Interviewer: The starting design is a 116-residue nanobody against a DUF4287 domain-containing protein from Alphaproteobacteria.

Target: MSFQAYLDTIQAKTGLDADALKAGADAAGLAIGGVLKPDVKAGQVVAWGKDELGLGHGHAMAVYALLSGQRKPGD

Starting nanobody: QLQLVESGGGLVQAGGSMRLSCAASGSISYLVMGWHRQAPGKQRELVAAIVPRGTDYDDSVKGRFTISRDNTKNTVYLQMNSLKVEDTAVYYCARLKIANLRAKYWGQGTQVTVSS

A model of the two together, with the target as the first chain:
Amino acid sequence: MSFQAYLDTIQAKTGLDADALKAGADAAGLAIGGVLKPDVKAGQVVAWGKDELGLGHGHAMAVYALLSGQRKPGD
Amino acid sequence: QLQLVESGGGLVQAGGSMRLSCAASGSISYLVMGWHRQAPGKQRELVAAIVPRGTDYDDSVKGRFTISRDNTKNTVYLQMNSLKVEDTAVYYCARLKIANLRAKYWGQGTQVTVSS
């Protein structure tokens, strides 16, 4: 499954595209300007994705990959 | 966590109107916000929610209540028209989880009393 396919599923489930995920992470105190704060670990992002967004582990990890810059839309 | 402060409650005659306001301490643009109410002896219940893609209302208030937001003022509103005695409750502004619309946290509430 491509990274874009994960993002598409996240958008279908949550209503949030990549830009909105970044803004949501800012509002949650995990990121500044859509970039994860230095002290934020993958587990914190995954917990947020599960608790706030209702995502399973794989899709929550995809949110981490997006916010950490490891992946970008279209990958 | 955002601080939420409700205002605008009070006493109103049945058939009247009232507008509640909820001032947030920061941006609400991508958050799910809502109003709950708790009548005497009842559990707190969701009345209205505003989500990125629209609004959702309890059936008992559809057509009478309107939730809206002003993102430039970080404020959520509840316009209540055609008020009934059964609308009497403490009204709470809440930040809701996207996943299930359950409240993450609340303001202190504002009393609305509808007299006949």
């Amino acid at each position: 499954m491509s990274f874009q396919a994960y993002l598409d599923t996240i958008q279908a489930k949550t209503g949030l595209d990549a830009d909105a995920l970044k803004a949501g992470a800012d509002a949650a105190g995990l990121a500044i300007g859509g970039v994860l704060k230095p002290d934020v670990k993958a587990g914190q992002v995954v917990a947020w994705g599960k608790d706030e967004l209702g995502l399973g582990h794989g899709h929550a990890m995809a949110v981490y990959a997006l916010l950490s810059g490891q992946r970008k839309p279209g990958d | 966590q955002l601080q939420l402060v409700e205002s605008g409650g009070g006493l109103v005659q049945a058939g009247g109107s009232m507008r509640l306001s909820c001032a947030a301490s920061g941006s609400i643009s991508y958050l799910v916000m809502g109003w709950h109410r708790q009548a005497p002896g009842k559990q707190r219940e969701l009345v209205a929610a505003i989500v990125p893609r629209g609004t959702d209302y309890d059936d008992s208030v559809k057509g009478r209540f309107t939730i809206s937001r002003d993102n430039t003022k970080n404020t959520v509103y509840l316009q209540m028209n055609s008020l009934k005695v059964e609308d009497t409750a403490v009204y709470y502004c809440a930040r809701l989880k996207i996943a299930n619309l359950r409240a993450k946290y609340w303001g202190q509430g504002t009393q609305v009393t509808v007299s006949s």

How does it sit?

Designer: Every structure and outcome here comes from computation, not from an assay. Numbering runs sequentially along each chain, without an antibody scheme. In the binder's CDR3 loop, Arg95 and Lys104 form salt bridges with target Glu52, and Lys97 forms one with target Asp51. Binder Ile98 and Ala99 hydrogen-bond to Glu52 through their backbones, while Ile98 rests against target Thr14, Leu16 and Leu53. Tyr30 in CDR1 lies on target Ala20 and Ala23, and Pro52 in CDR2 meets target Leu16.

Interviewer: Binder Ala99 bonds backbone to backbone with target Glu52. What would you expect p.Ala99Arg to do to binding?

Designer: Probably weaken it. No reliable pose emerges, so I can only infer that a long, charged side chain fits poorly where the backbones come together.

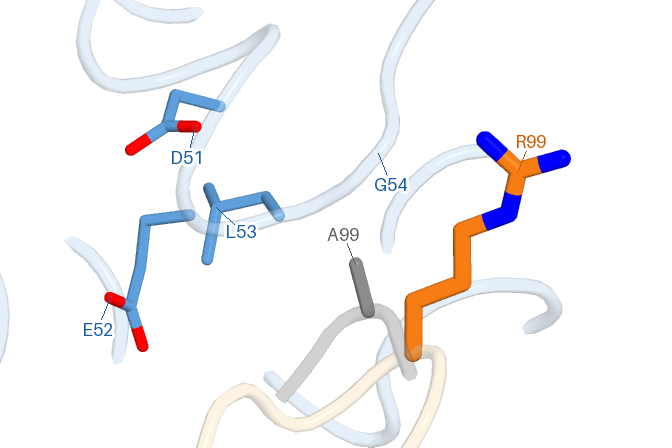
The p.Ala99Arg variant laid onto the earlier pose, with the old side chain gray, the new one orange, and target Asp51, Glu52, Leu53 and Gly54 blue. Here and below, any dashes link polar atoms that lie close in one sampled model; the text follows the consensus of the predictions, so the two can differ.

Interviewer: Binder Ile98 touches target Thr14, Leu16, Glu52 and Leu53. How would you classify p.Ile98Tyr?

Designer: As affinity-reducing, by prediction. The binder's placement becomes uncertain. Tyrosine's broad ring may be too bulky for this patch.

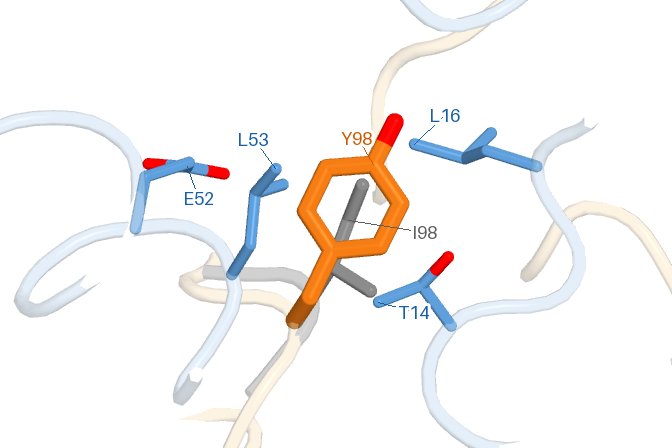
The p.Ile98Tyr swap beside target Thr14, Leu16, Glu52 and Leu53.

Interviewer: Binder Lys97 pairs with target Asp51. Tighter or looser after p.Lys97Asn?

Designer: Looser in the prediction, with no settled pose. Asparagine is shorter and uncharged, so it presumably gives up the attraction to this acidic surface.

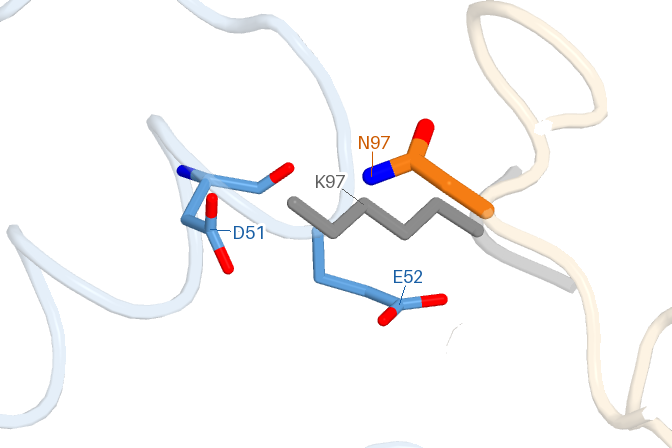
The p.Lys97Asn variant laid onto the earlier pose, near target Asp51 and Glu52.

Interviewer: What would you expect from p.Lys97Arg, at that same salt bridge?

Designer: Probably weaker binding, and the complex cannot be modelled with confidence. Arginine keeps the positive charge, so charge alone seems insufficient in this design.

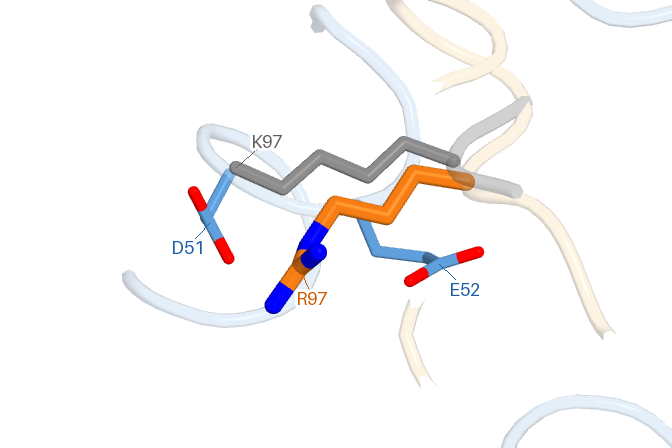
The p.Lys97Arg swap beside target Asp51 and Glu52.

Interviewer: Classify p.Ile98Arg, which replaces the isoleucine lying on target Thr14, Leu16 and Leu53.

Designer: Predicted to be affinity-reducing, so the start remains the running best. There is no dependable pose, but a charge is likely unwelcome against two leucines. Together with the tyrosine result, this suggests a preference for a compact hydrophobic side chain.

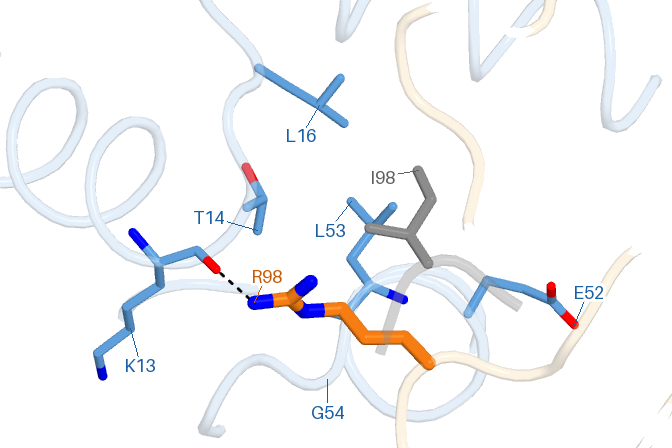
The p.Ile98Arg swap with target residues including Thr14, Leu16, Glu52 and Leu53.

Interviewer: Binder Tyr30 covers target Ala20 and Ala23. Tighter or looser after p.Tyr30Val?

Designer: Tighter, as computed, and this becomes the running best. Valine touches the same two alanines. Their methyl groups offer a shallow, nonpolar helix face, which may suit a short branched side chain better than a large ring.

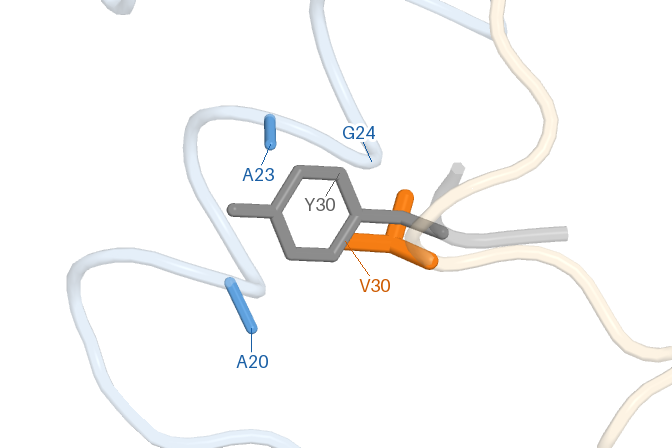
The p.Tyr30Val swap beside target Ala20, Ala23 and Gly24.

Interviewer: Binder Leu101 has no lasting contact with the target. What should p.Leu101Tyr do to binding, if anything?

Designer: Probably nothing. Tyrosine makes no consistent contact either, which may explain the similar prediction. The running best keeps leucine.

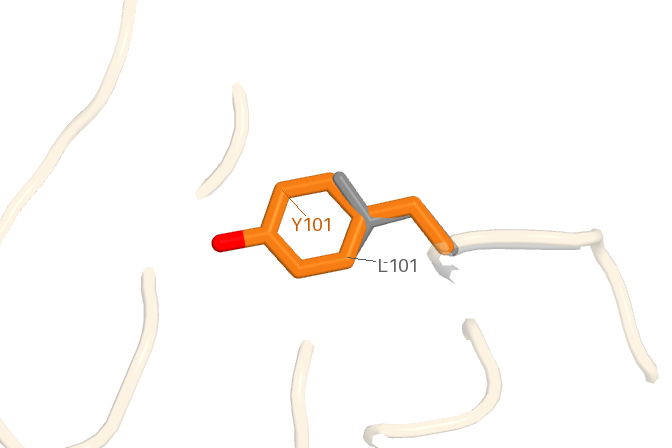
The p.Leu101Tyr swap, with no target residue near enough to draw.

Interviewer: Binder Lys104 forms a salt bridge with target Glu52. Where would you class p.Lys104Asn?

Designer: As strongly affinity-reducing in the prediction. The binder no longer has a convincing placement. Neutral asparagine cannot replace the salt bridge, which suggests that this charge pair matters even with binder Arg95 available to the same glutamate.

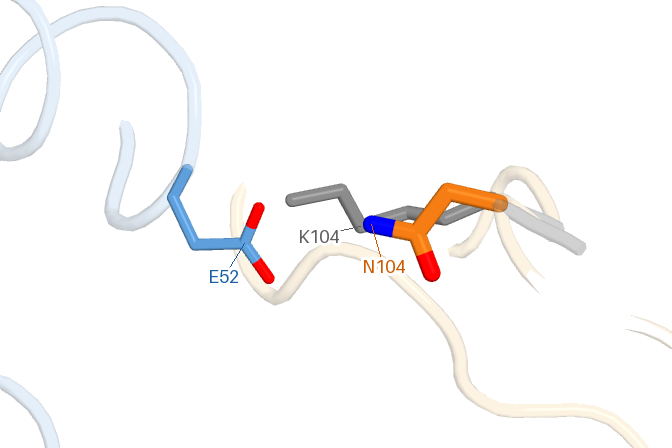
The p.Lys104Asn swap beside target Glu52.

Interviewer: Binder Val30 now sits on target Ala20 and Ala23. Tighter or looser with p.Val30Ala?

Designer: Looser is the prediction, and the pose is uncertain. A lone methyl group probably reaches the helix poorly, so a side chain can apparently be too small here. Valine stays.

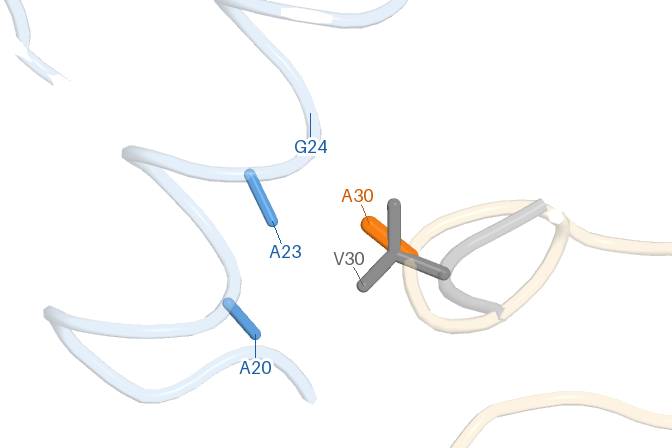
The p.Val30Ala swap beside target Ala20, Ala23 and Gly24.

Interviewer: Binder Val32, in CDR1, makes no regular contact with the target. What do you expect of p.Val32Ala?

Designer: Much stronger predicted binding, and it joins Val30 in the running best. Alanine does not engage the target either, but contacts appear in CDR2: binder Pro52 now meets target Gly15, and binder Arg53 lies against target Thr14 and Gly15. The smaller side chain may let the neighbouring loop settle closer, an indirect effect.

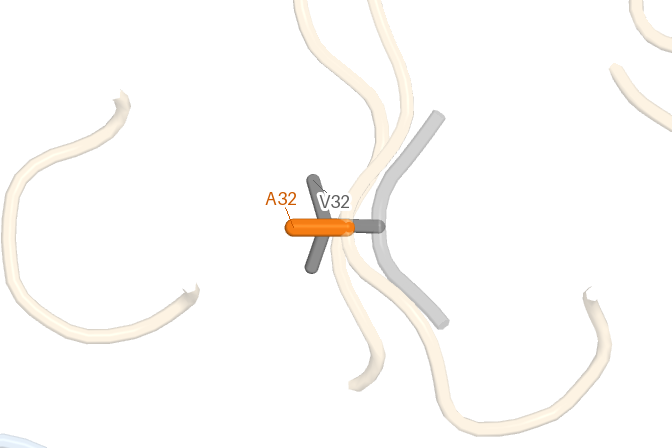
The p.Val32Ala swap, with no target residue close enough to show.

Interviewer: Binder Val51, in CDR2, also lacks a stable target contact. How would you classify p.Val51Ser?

Designer: Affinity-enhancing, by prediction, so the running best now carries Val30, Ala32 and Ser51. Serine gains no steady partner on the target, and binder Arg53 stops touching target Gly15. The contacts do not explain this gain.

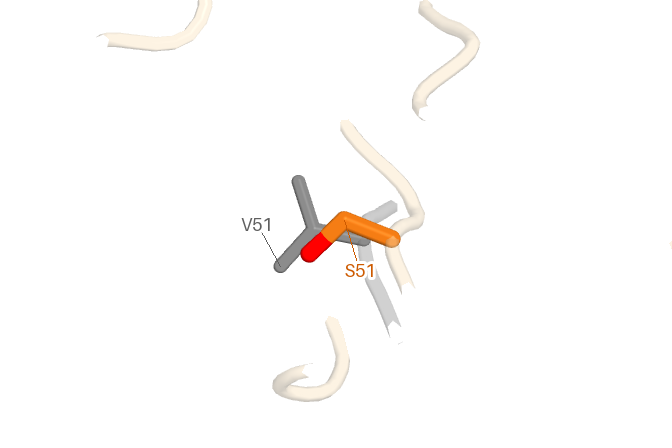
The p.Val51Ser swap, with no target residue within drawing range.

Interviewer: Tighter or looser after p.Val30Phe, where the binder's valine meets target Ala20 and Ala23?

Designer: Looser, as modelled. Phenylalanine keeps both alanines and also reaches target Leu16, so touching more does not guarantee a better design. As with tyrosine, the ring may fit this shallow surface less comfortably than valine.

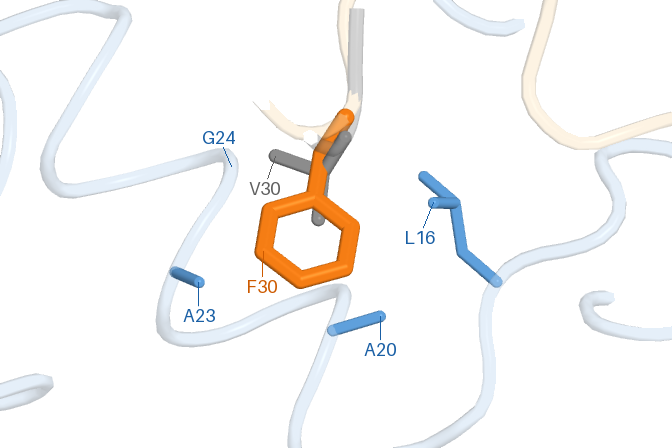
The p.Val30Phe swap beside target Leu16, Ala20, Ala23 and Gly24.

Interviewer: In the current running best, binder Lys97 only grazes target Asp51 and Glu52. What would p.Lys97Arg do to binding here?

Designer: Probably nothing, so lysine stays. Arginine is modelled lying against Asp51 and forming a salt bridge with it, yet brings no clear gain. The same swap set the starting design back, so its effect depends on the rest of the binder. Perhaps the added CDR2 contacts make the pose more tolerant.

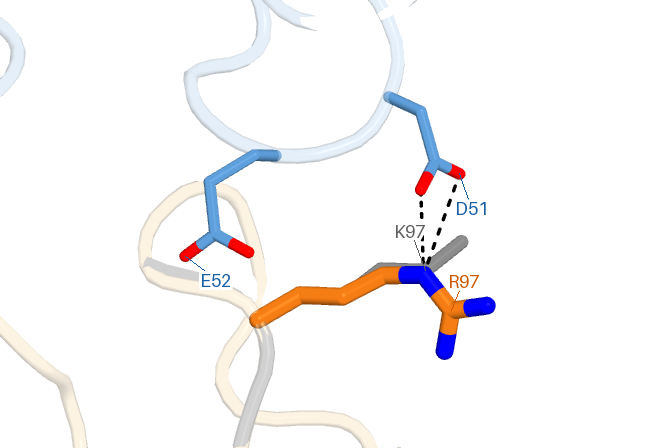
The p.Lys97Arg swap shown with target Asp51 and Glu52.

Interviewer: Binder Arg53 hydrogen-bonds to the backbone of target Lys13 and leans on target Thr14. Classify p.Arg53Ser.

Designer: Neutral in the prediction, and not carried forward. Serine instead hydrogen-bonds to the backbone of target Thr14 and Gly15. One polar contact seems able to stand in for another, without needing arginine's length or charge.

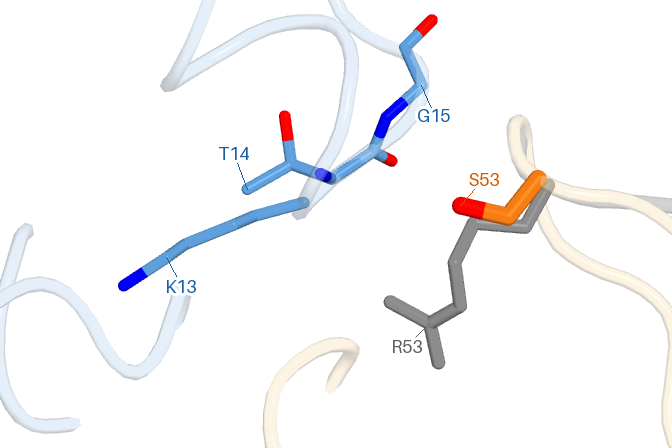
The p.Arg53Ser swap beside target Lys13, Thr14 and Gly15.

Interviewer: With binder Lys97 just brushing target Asp51 and Glu52, is binding tighter or looser after p.Lys97His?

Designer: Predicted to be far looser. Histidine skims the same two residues, while binder Arg53 loses its hydrogen bond to the backbone of target Lys13. The local contacts hardly account for so large a drop. Like asparagine, histidine is shorter than lysine and is largely uncharged, so a flexible positive side chain may help near these acids even without close contact.

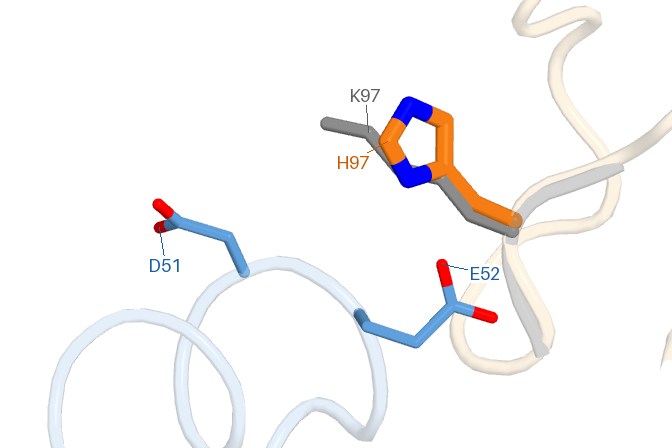
The p.Lys97His swap beside target Asp51 and Glu52.

Interviewer: What would you expect from p.Arg53Asp, replacing the arginine that contacts target Lys13 and Thr14?

Designer: Probably much weaker binding, with no trustworthy pose. Arginine and serine can both donate hydrogen bonds to backbone carbonyls. Aspartate's charged side chain cannot, and it may be repelled by those oxygens.

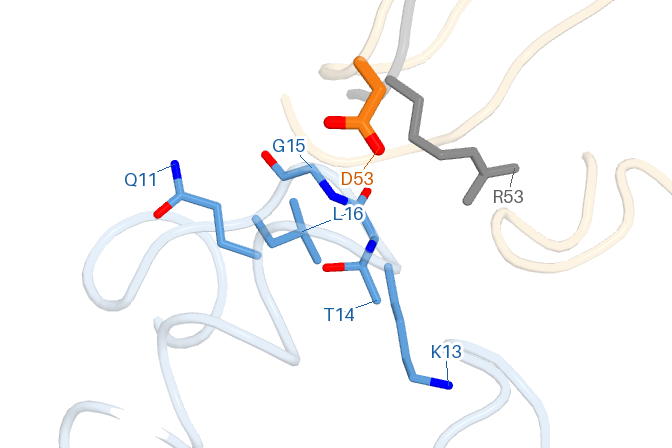
The p.Arg53Asp variant laid onto the earlier pose, near target Gln11, Lys13, Thr14, Gly15 and Leu16.

Interviewer: How would you classify the p.Val30Glu trial, at the valine resting on target Ala20 and Ala23?

Designer: As affinity-reducing, by computation. Glutamate touches target Leu16 and Ala20 but leaves Ala23, and binder Leu31 picks up target Ala27. The cost of holding a charge against a nonpolar surface probably outweighs the new contacts.

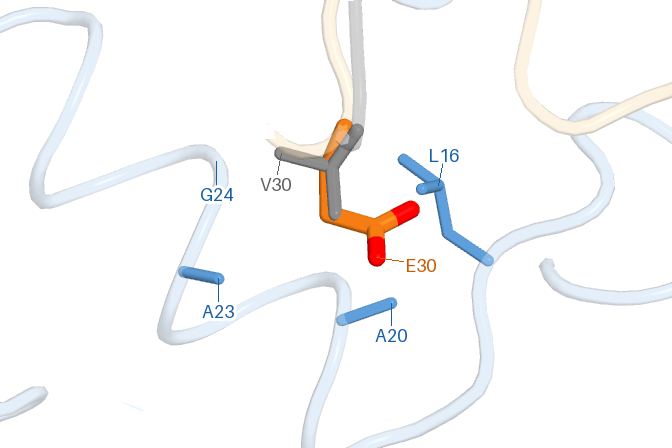
The p.Val30Glu swap beside target Leu16, Ala20, Ala23 and Gly24.

Interviewer: Which design comes out best overall?

Designer: The one carrying p.Tyr30Val/p.Val32Ala/p.Val51Ser. It is predicted to bind far better than the start, with a confidently modelled interface.

Its sequence: QLQLVESGGGLVQAGGSMRLSCAASGSISVLAMGWHRQAPGKQRELVAAISPRGTDYDDSVKGRFTISRDNTKNTVYLQMNSLKVEDTAVYYCARLKIANLRAKYWGQGTQVTVSS

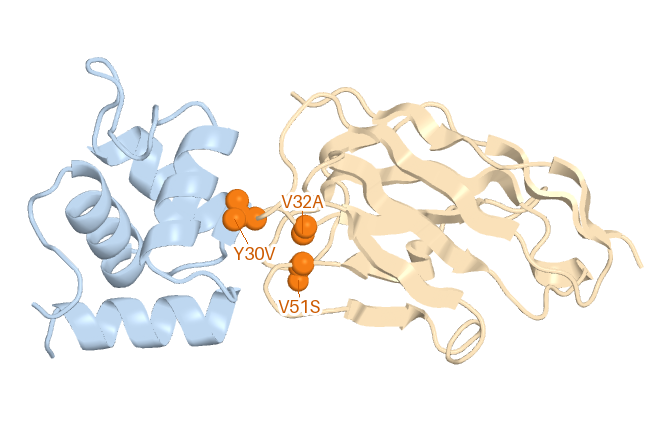
The whole complex, with the target pale blue, the binder pale orange and the side chains from p.Tyr30Val/p.Val32Ala/p.Val51Ser as orange spheres.

Interviewer: What does this target want from a binder?

Designer: The predictions favor a CDR3 built around target Glu52, with salt bridges from binder Arg95 and Lys104 and backbone hydrogen bonds from binder Ile98 and Ala99. Arg95 is never swapped, so its role rests on the modelled contacts alone. Compact, nonpolar side chains at binder positions 98 and 99 suit the patch around target Leu53. Position 97 favors lysine, with arginine matching it only in the improved design.

Elsewhere on the binder, they favor valine at 30 against target Ala20 and Ala23, and a hydrogen-bond donor at 53 for the target backbone from Lys13 to Gly15. Binder Pro52, also unvaried, rests on target Gly15 and Leu16. Alanine at 32 and serine at 51 both do better than valine without steady target contact, so positions beside the interface deserve attention too.

On the binder, the predictions argue against aromatic rings, alanine or glutamate at 30, aspartate at 53, asparagine or histidine at 97, tyrosine or arginine at 98, arginine at 99, and giving up the positive charge at 104.